Antibody variants against a Fusobacterium helix-turn-helix protein

The starting design is an antibody Fv with no well-defined position on its target, a helix-turn-helix type 11 domain-containing protein from Fusobacterium. Every structure and outcome described here comes from computation, and none from measurement.

Target sequence: MVSTNSEIILSEIDGAKKKNIEIIEKLKELNITKQNSKKLIELFKSKEKVSCASLANYLDISERTANRLLLKLEENNLAISDLVKINRGRPKKLYKFSF

Starting design: VH: EVQLVESGGGLVQPGGSLRLSCAASGFTINRYSMNWVRQAPGKGLEWVGEIEPWFLGGTTHYAESVKGRFTISRDDSKNSLYLQMNSLKTEDTAVYYCARLLRVYSVSGFYYSKNAPWGQGTTVTVSS VL: DIVMTQTPLSLSVTPGQPASISCKSSQSLQFLGRYTFLNWVLQKPGQSPQRLIYEVSKRSSGVPDRFSGSGSGTDFTLKISRVEAEDVGVYYCMQTYDDYTFGQGTKLEIK

Predicted complex (target, then binder):
């Protein structure tokens, strides 16, 4: 019957959308807002790496808040850091998300 | 093709202001450390300042001779670098170059660009 | 600031003969025991500067193999095995360890 096709279409599940929902739930458990979680997922999908300063700018939060967020992600194996240098005496941490 | 083109040079009186532009093509400017370098008439090269890539926070650094008077900025939508020069002095008279010199270094890897483009320069003359 | 000192400041060379330029830094340019932030830049007459050598000894694209860089720590050398007329210009060493600073430049001329 024709109505059965509409229900089948609505019931289809996108595997990529399921993965995103799982990531959002993990971030919610860490008390990360829905807005910031969506932005973090965008950075992950784009394979962008961030410093504390660049994440603070991207999320429009303080560097102190961004640092706490990155430490929380790292403690939960959701981010990995590396030391980098460009043109300064002290190296900086650059983070890759590992959702 | 990777290219940098400076503009905005001219004649200005001491104490005046001038804004230089550097238009980049062939690469995304905010993913690199971008620099201003100047050369006074008959003199050697002098570094002026740097803006770091966006993913390192876009931090700026300046030579002591220009600190507090010059400001480097970037407009990513125009793929352009700027140098705002205030409180100009006669010793600021020079050809000003923009340059892309280095990529990010990391503990896990080492990156240099095969190209290190310099622009053709724009001339700033500060005289009364 | 890291001071970069070049010697000589002027060099006059017969074509086909070698040339050598020294550069000393006021502190080590080595980072993590892996990276050395020493470069050589050439400015030919009437042209903008161009990078010749990076990381002490690596030639930029299109740079002839008669140019070689060497050194470590605070002492660096640029050598040209056989100088050609097109090599005239001013050679600068440059450090990028902590802000950029340049040596005074070495003017290369043909006799």
């Amino acid at each position: 019957m024709v109505s059965t096709n509409s229900e089948i279409i609505l019931s289809e599940i996108d595997g990529a959308k399921k993965k995103n929902i799982e990531i959002i739930e993990k971030l919610k458990e860490l008390n990360i807002t829905k807005q910031n979680s969506k932005k973090l997922i965008e950075l992950f999908k784009s394979k962008e790496k961030v410093s504390c300063a660049s994440l603070a700018n991207y999320l429009d939060i303080s560097e102190r808040t961004a640092n706490r967020l990155l430490l929380k992600l790292e403690e939960n194996n959701l981010a990995i850091s590396d030391l980098v240098k460009i043109n300064r005496g002290r190296p900086k941490k650059l983070y890759k998300f590992s959702f | 093709e990777v290219q940098l083109v400076e503009s905005g040079g001219g004649l200005v009186q001491p104490g005046g202001s001038l804004r230089l532009s550097c238009a980049a093509s062939g690469f995304t400017i905010n993913r690199y450390s971008m620099n201003w370098v100047r050369q006074a008439p008959g003199k050697g090269l002098e570094w002026v300042g740097e803006i770091e890539p966006w993913f390192l926070g876009g931090t700026t650094h300046y030579a002591e001779s220009v600190k507090g008077r010059f400001t480097i900025s970037r407009d990513d939508s125009k793929n352009s670098l700027y140098l705002q020069m205030n409180s100009l002095k006669t010793e600021d008279t020079a050809v000003y170059y923009c340059a892309r010199l280095l990529r990010v270094y990391s503990v896990s890897g080492f990156y240099y660009s095969k190209n290190a483009p310099w622009g053709q320069g724009t001339t700033v003359t500060v005289s009364s | 600031d890291i001071v970069m000192t070049q010697t000589p400041l002027s060099l006059s060379v017969t074509p086909g003969q070698p040339a050598s330029i020294s550069c000393k830094s006021s502190q080590s340019l080595q980072f993590l025991g892996r990276y050395t932030f020493l470069n050589w830049v050439l400015q030919k007459p009437g042209q903008s500067p161009q990078r010749l050598i990076y990381e002490v000894s690596k030639r930029s694209s299109g740079v002839p193999d008669r140019f070689s860089g060497s050194g470590s720590g605070t002492d660096f050398t640029l050598k040209i095995s056989r100088v050609e007329a097109e090599d005239v210009g001013v050679y600068y060493c440059m450090q990028t360890y902590d802000d950029y600073t340049f040596g005074q430049g070495t003017k290369l001329e043909i006799k």

Binder residues are marked HC (heavy chain) or LC (light chain), and unmarked residues belong to the target. Numbering is sequential along each chain. Each trial modifies the working design, the highest-ranked variant so far, and is compared with it.

In the first trial, HC Y105D/S108G ranks lower than the start. These replacements remove a ring from HC CDR3 and add charge and flexibility, but neither design is placed reliably enough for contacts to explain the difference.

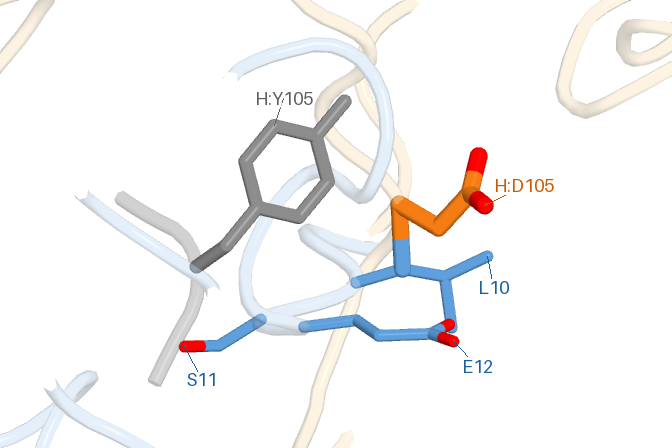
HC Y105D near target L10, S11 and E12, with the old binder laid onto the new pose, the old side chain gray, the new one orange and target residues blue. Each close-up shows one of several predicted models, with close polar atoms joined by dashes; the description keeps to bonds found in a majority of the models.

With LC F31W/Y100I, predicted binding is far stronger, and the Fv takes up a defined position. LC W31, in CDR1, rests against target V84, K85 and P91, while LC I100, in CDR3, makes no lasting contact. The larger indole plausibly covers the valine, the proline and the aliphatic part of the lysine better than a phenyl ring, although LC I100 may contribute indirectly. This variant becomes the working design.

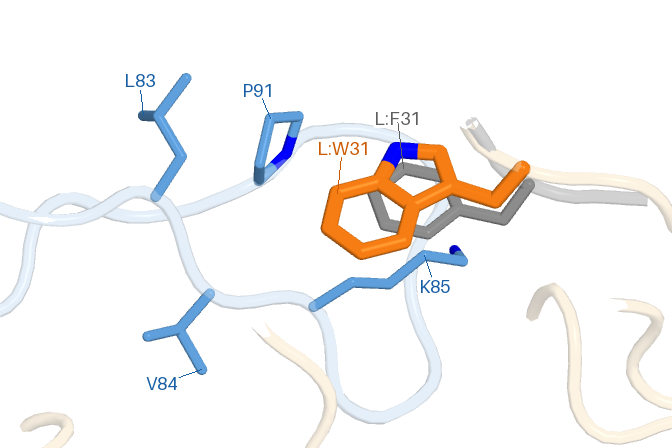
LC F31W beside target L83, V84, K85 and P91.

HC G57S with LC W31F sends computed binding sharply down, and the pose becomes uncertain. HC G57, in CDR2, had lain at the edge of contact with target S51, A53, S54 and N57, where even a small side chain may be awkward. Losing the indole against V84, K85 and P91 is another likely cause, and the effects cannot be separated.

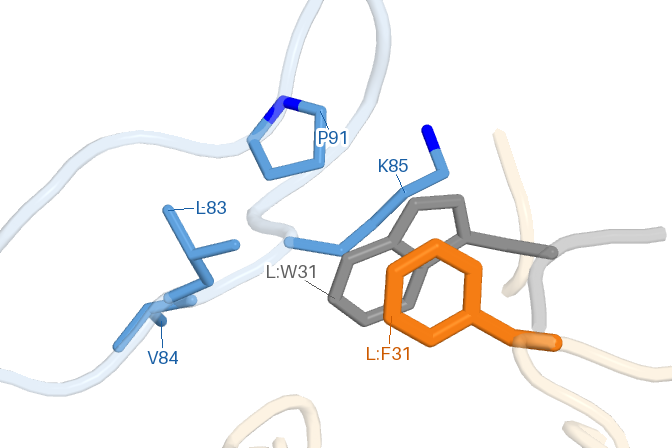
LC W31F with target L83, V84, K85 and P91.

HC E52D/F110L is predicted to be harmful. The shorter HC D52 keeps the salt bridge to target K92, while HC L110 loses the phenylalanine's glancing contact with K49, D82 and L94. HC Y111 gains a hydrogen bond to K49, which apparently does not offset the reduced coverage or a possibly poorer salt-bridge geometry.

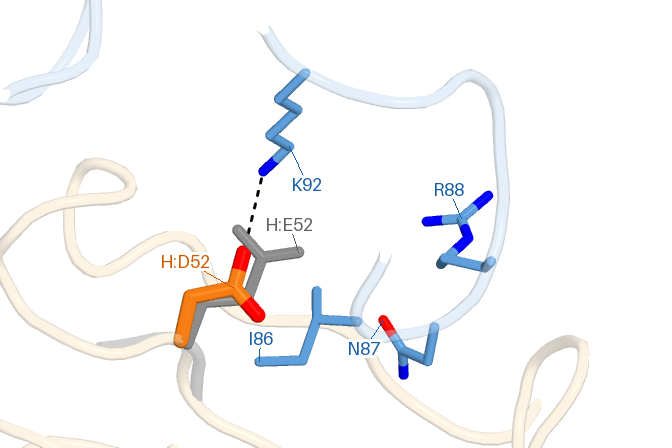
HC E52D among target I86, N87, R88 and K92.

Under HC V104W and LC Y97T, the modelled interface deteriorates greatly. HC W104 contacts target V84 and I86 as the valine did, but HC S33 loses I86, suggesting that the added bulk disturbs nearby packing. LC T97 retains the backbone hydrogen bond to K85 but lacks the tyrosine's packing against that lysine.

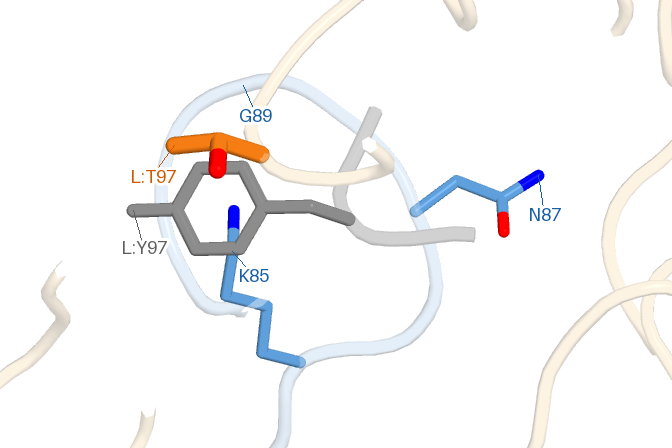
LC Y97T near target K85, N87 and G89.

Combining HC F110Y with LC Y97D gives weaker predicted binding. HC Y110 no longer grazes target K49, D82 and L94. LC D97 keeps the backbone hydrogen bond to K85 and trades packing for a salt bridge. Charged groups pay to shed water on pairing, so a ring along this lysine may be worth more than an opposite charge.

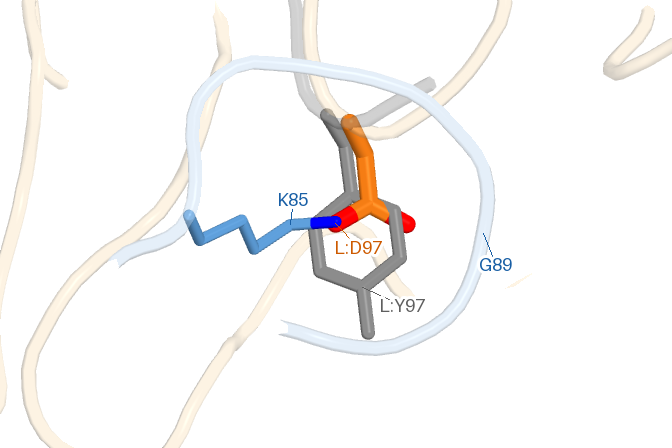
LC Y97D beside target K85 and G89.

The variant carrying HC W54L and LC W31F ranks far lower. HC W54 had lain against target E48 and S54, whereas leucine only brushes S54. LC F31 holds K85 and P91 but not V84. Elsewhere, HC L56 gains contact with V84, HC S106 loses it, and HC S33 leaves I86. Shrinking both tryptophans probably leaves too little surface against the target.

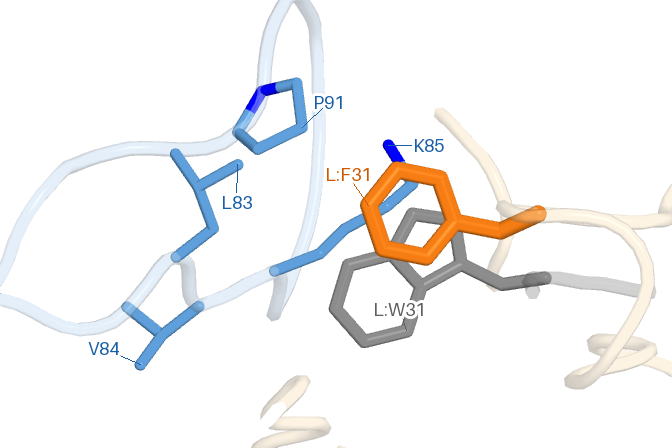
LC W31F alongside target L83, V84, K85 and P91.

For HC R31P/Y112A, computed binding goes down steeply, and no reliable pose remains. HC R31, in CDR1, had formed a salt bridge with target E48, which proline cannot make. HC Y112 had no persistent target contact, so any cost of the alanine presumably arises within the antibody.

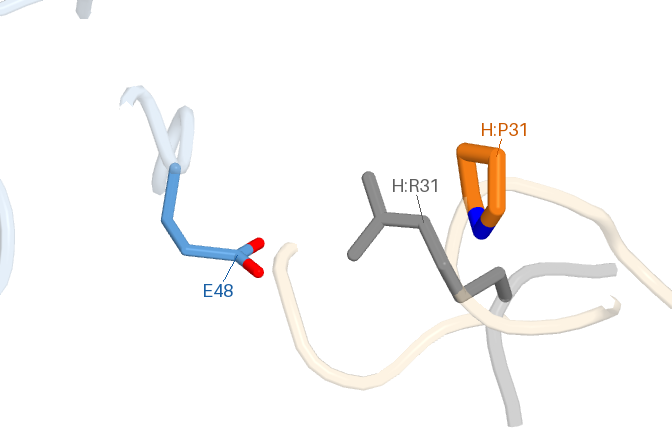
HC R31P with target E48.

HC W54H together with LC F37A is predicted to be very harmful, leaving the Fv without a settled position. Histidine offers less surface than tryptophan to target E48 and S54, and alanine removes the ring that LC F37 had laid against K85. Either loss could loosen the complex.

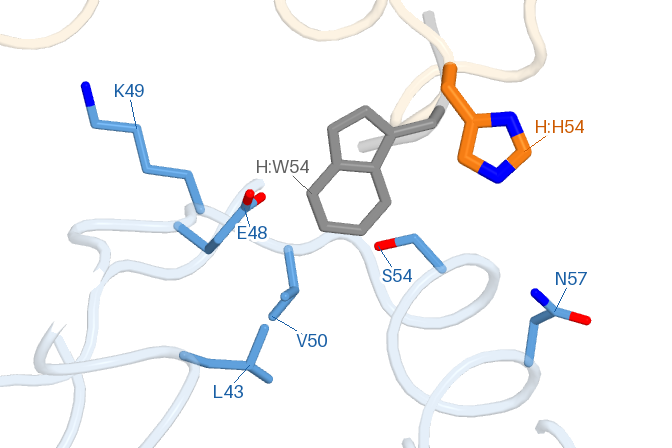
HC W54H near target E48, K49, V50 and S54.

Predicted binding is much weaker with HC G57N/Y105W. HC N57 now contacts target A53 and hydrogen-bonds to target N57, and HC W105 preserves the main-chain hydrogen bond with K85. HC W54 also gains a hydrogen bond to E48, and LC D98 a salt bridge to R88. However, HC S33, HC P53 and HC L102 all lose I86, suggesting that new polar contacts are poor compensation for uncovering this hydrophobic residue.

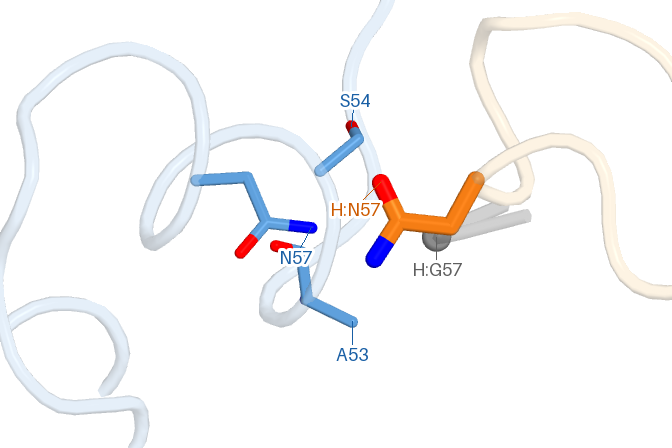
HC G57N beside target A53, S54 and N57.

HC R31F with LC F37Y ranks much lower and cannot be placed with confidence. Phenylalanine has no charge to replace the arginine's pairing with target E48. The tyrosine adds only a hydroxyl to the ring that had contacted K85, but its share of the loss is unknown.

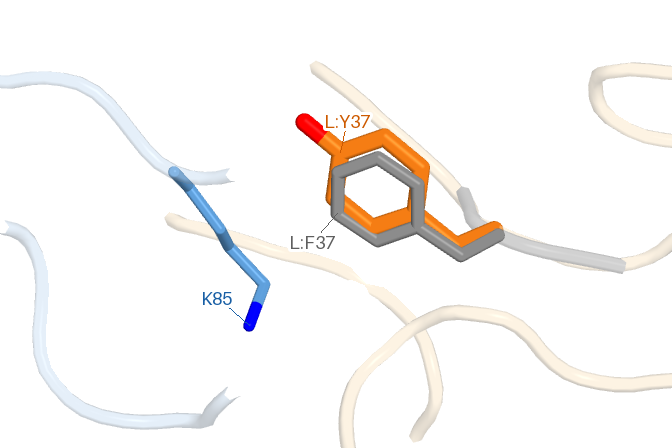
LC F37Y near target K85, with the variant laid onto the earlier design's pose.

With HC R31G/Y112I, the modelled interface deteriorates markedly. The salt bridge to target E48 disappears, and HC I112, like the tyrosine, makes no stable contact. HC F110 settles against K49 and L94, but HC S33 loses I86 and HC L102 loses I86 and N87. The proline, phenylalanine and glycine variants together suggest that HC R31 is an anchor, though each carries a second replacement.

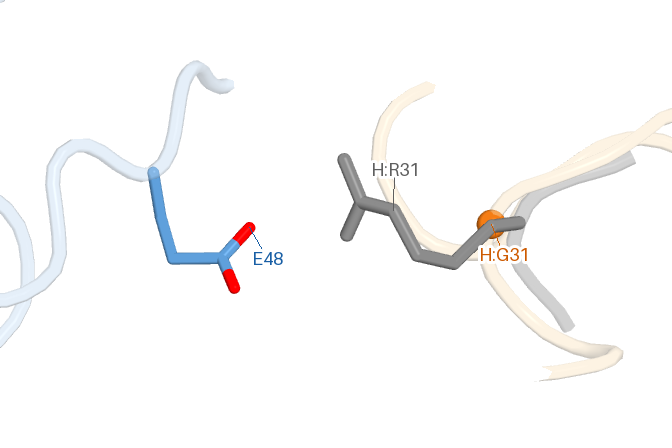
HC R31G beside target E48.

HC V107K plus LC Y97H brings computed binding down. HC K107 keeps the packing and main-chain hydrogen bond with target L83 and adds a backbone hydrogen bond to D82. LC W31 gains contact with L83, while HC S106 loses V84. LC H97 keeps its backbone bond to K85 but, like threonine and aspartate, loses the packing, which again points to a role for the tyrosine ring.

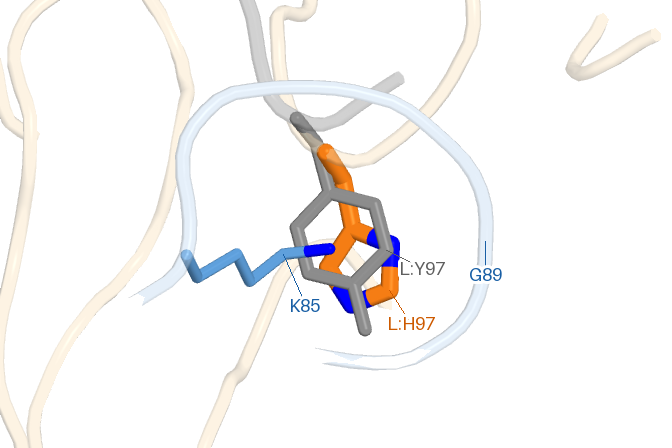
LC Y97H with target K85 and G89.

HC L102N with LC D98T is predicted to be helpful, and both replacements join the working design. LC D98 had only skimmed target N87, R88 and G89, whereas threonine sits against R88. HC N102 gives up the leucine's contacts with I86 and N87, and HC S33 also leaves I86. In exchange, HC R103 lies against I86 and hydrogen-bonds to its backbone, and framework HC H61 reaches N87. The gain may come from this repacking, which keeps I86 covered, from the threonine, or from both.

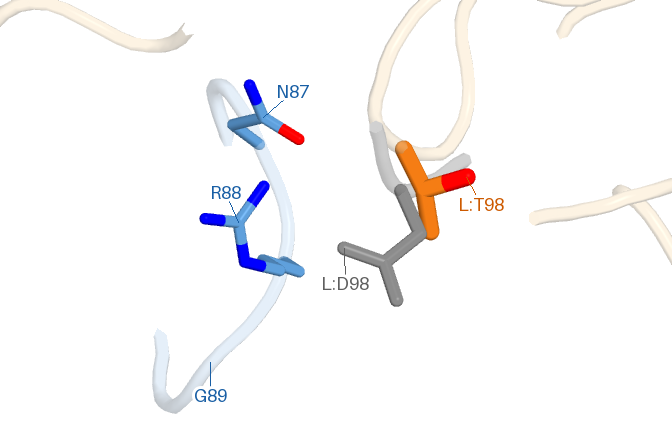
LC D98T near target N87, R88 and G89.

Against this new working design, HC E52S with LC F37W ranks far lower, and the pose is no longer defined. HC E52 had contacted target I86 and formed a salt bridge with K92, a role that a short, neutral serine cannot fill. Tryptophan may also be too bulky for the place LC F37 occupied beside K85.

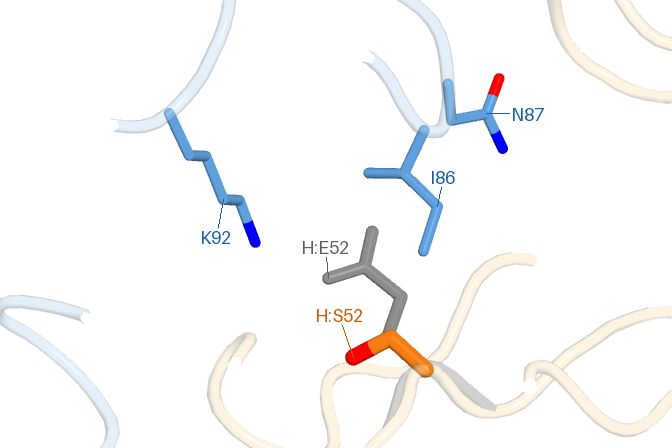
HC E52S near target I86, N87 and K92, with the variant laid onto the earlier design's pose.

HC W54N/G57Q makes predicted binding far weaker. The tryptophan had covered target E48, V50 and S54, whereas HC N54 scarcely reaches S54. HC Q57 contacts A53 and hydrogen-bonds to the S54 backbone, and contacts with S46, V84 and K96 appear elsewhere. Yet HC E52 loses its salt bridge to K92, and HC F55 its main-chain pairing with S51 and backbone bond to S54, suggesting that HC CDR2 has shifted.

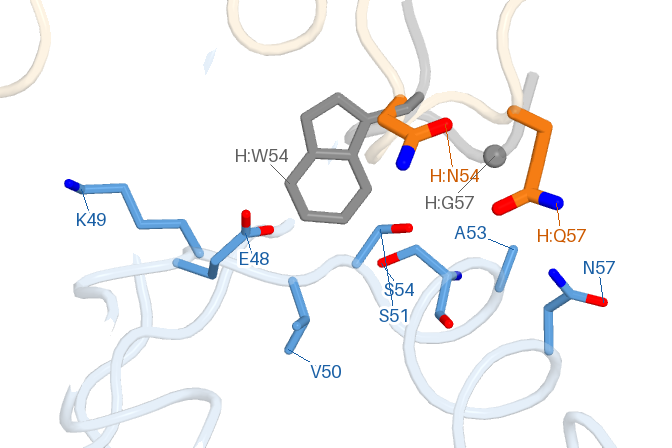
HC W54N/G57Q among target E48, V50, S51, A53, S54 and N57.

The best design overall carries HC L102N and LC F31W/D98T/Y100I. It ranks far higher than the start, and its interface is predicted with moderate confidence.

Final design: VH: EVQLVESGGGLVQPGGSLRLSCAASGFTINRYSMNWVRQAPGKGLEWVGEIEPWFLGGTTHYAESVKGRFTISRDDSKNSLYLQMNSLKTEDTAVYYCARLNRVYSVSGFYYSKNAPWGQGTTVTVSS VL: DIVMTQTPLSLSVTPGQPASISCKSSQSLQWLGRYTFLNWVLQKPGQSPQRLIYEVSKRSSGVPDRFSGSGSGTDFTLKISRVEAEDVGVYYCMQTYTDITFGQGTKLEIK

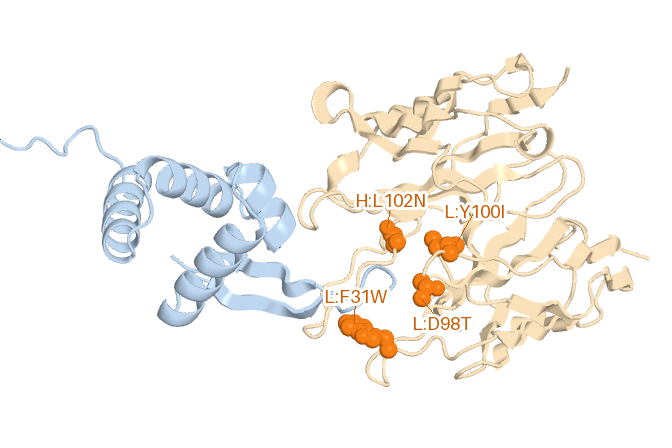
The whole final complex, with the target pale blue, the binder pale orange and side chains that differ from the start as orange spheres.

The predictions favor a binder that follows the target's strand from D82 to V84 and surrounds the adjoining loop from K85 to R88. HC Y105 and HC V107 pair with the main chain of K85 and L83, while the small polar HC S106 and HC S108 hydrogen-bond to D82. K85 appears to prefer aromatic neighbors, namely LC W31, LC F37 and LC Y97. I86 takes nonpolar cover from HC P53, HC L56 and HC V104, joined by HC R103. N87 finds hydrogen-bond partners in HC E50 and LC D99, and R88 pairs with the acidic LC D99 while resting against LC T98.

Around this core, the predictions favor a positive HC R31 opposite E48, a long acidic HC E52 opposite K92, a broad HC W54 over E48, V50 and S54, and HC G57 beside the helix. Because replacements come in pairs, these individual preferences remain inferences. They argue against shrinking the tryptophans, removing the salt bridges, enlarging HC G57, or accepting new polar contacts at the cost of packing around K85 and I86.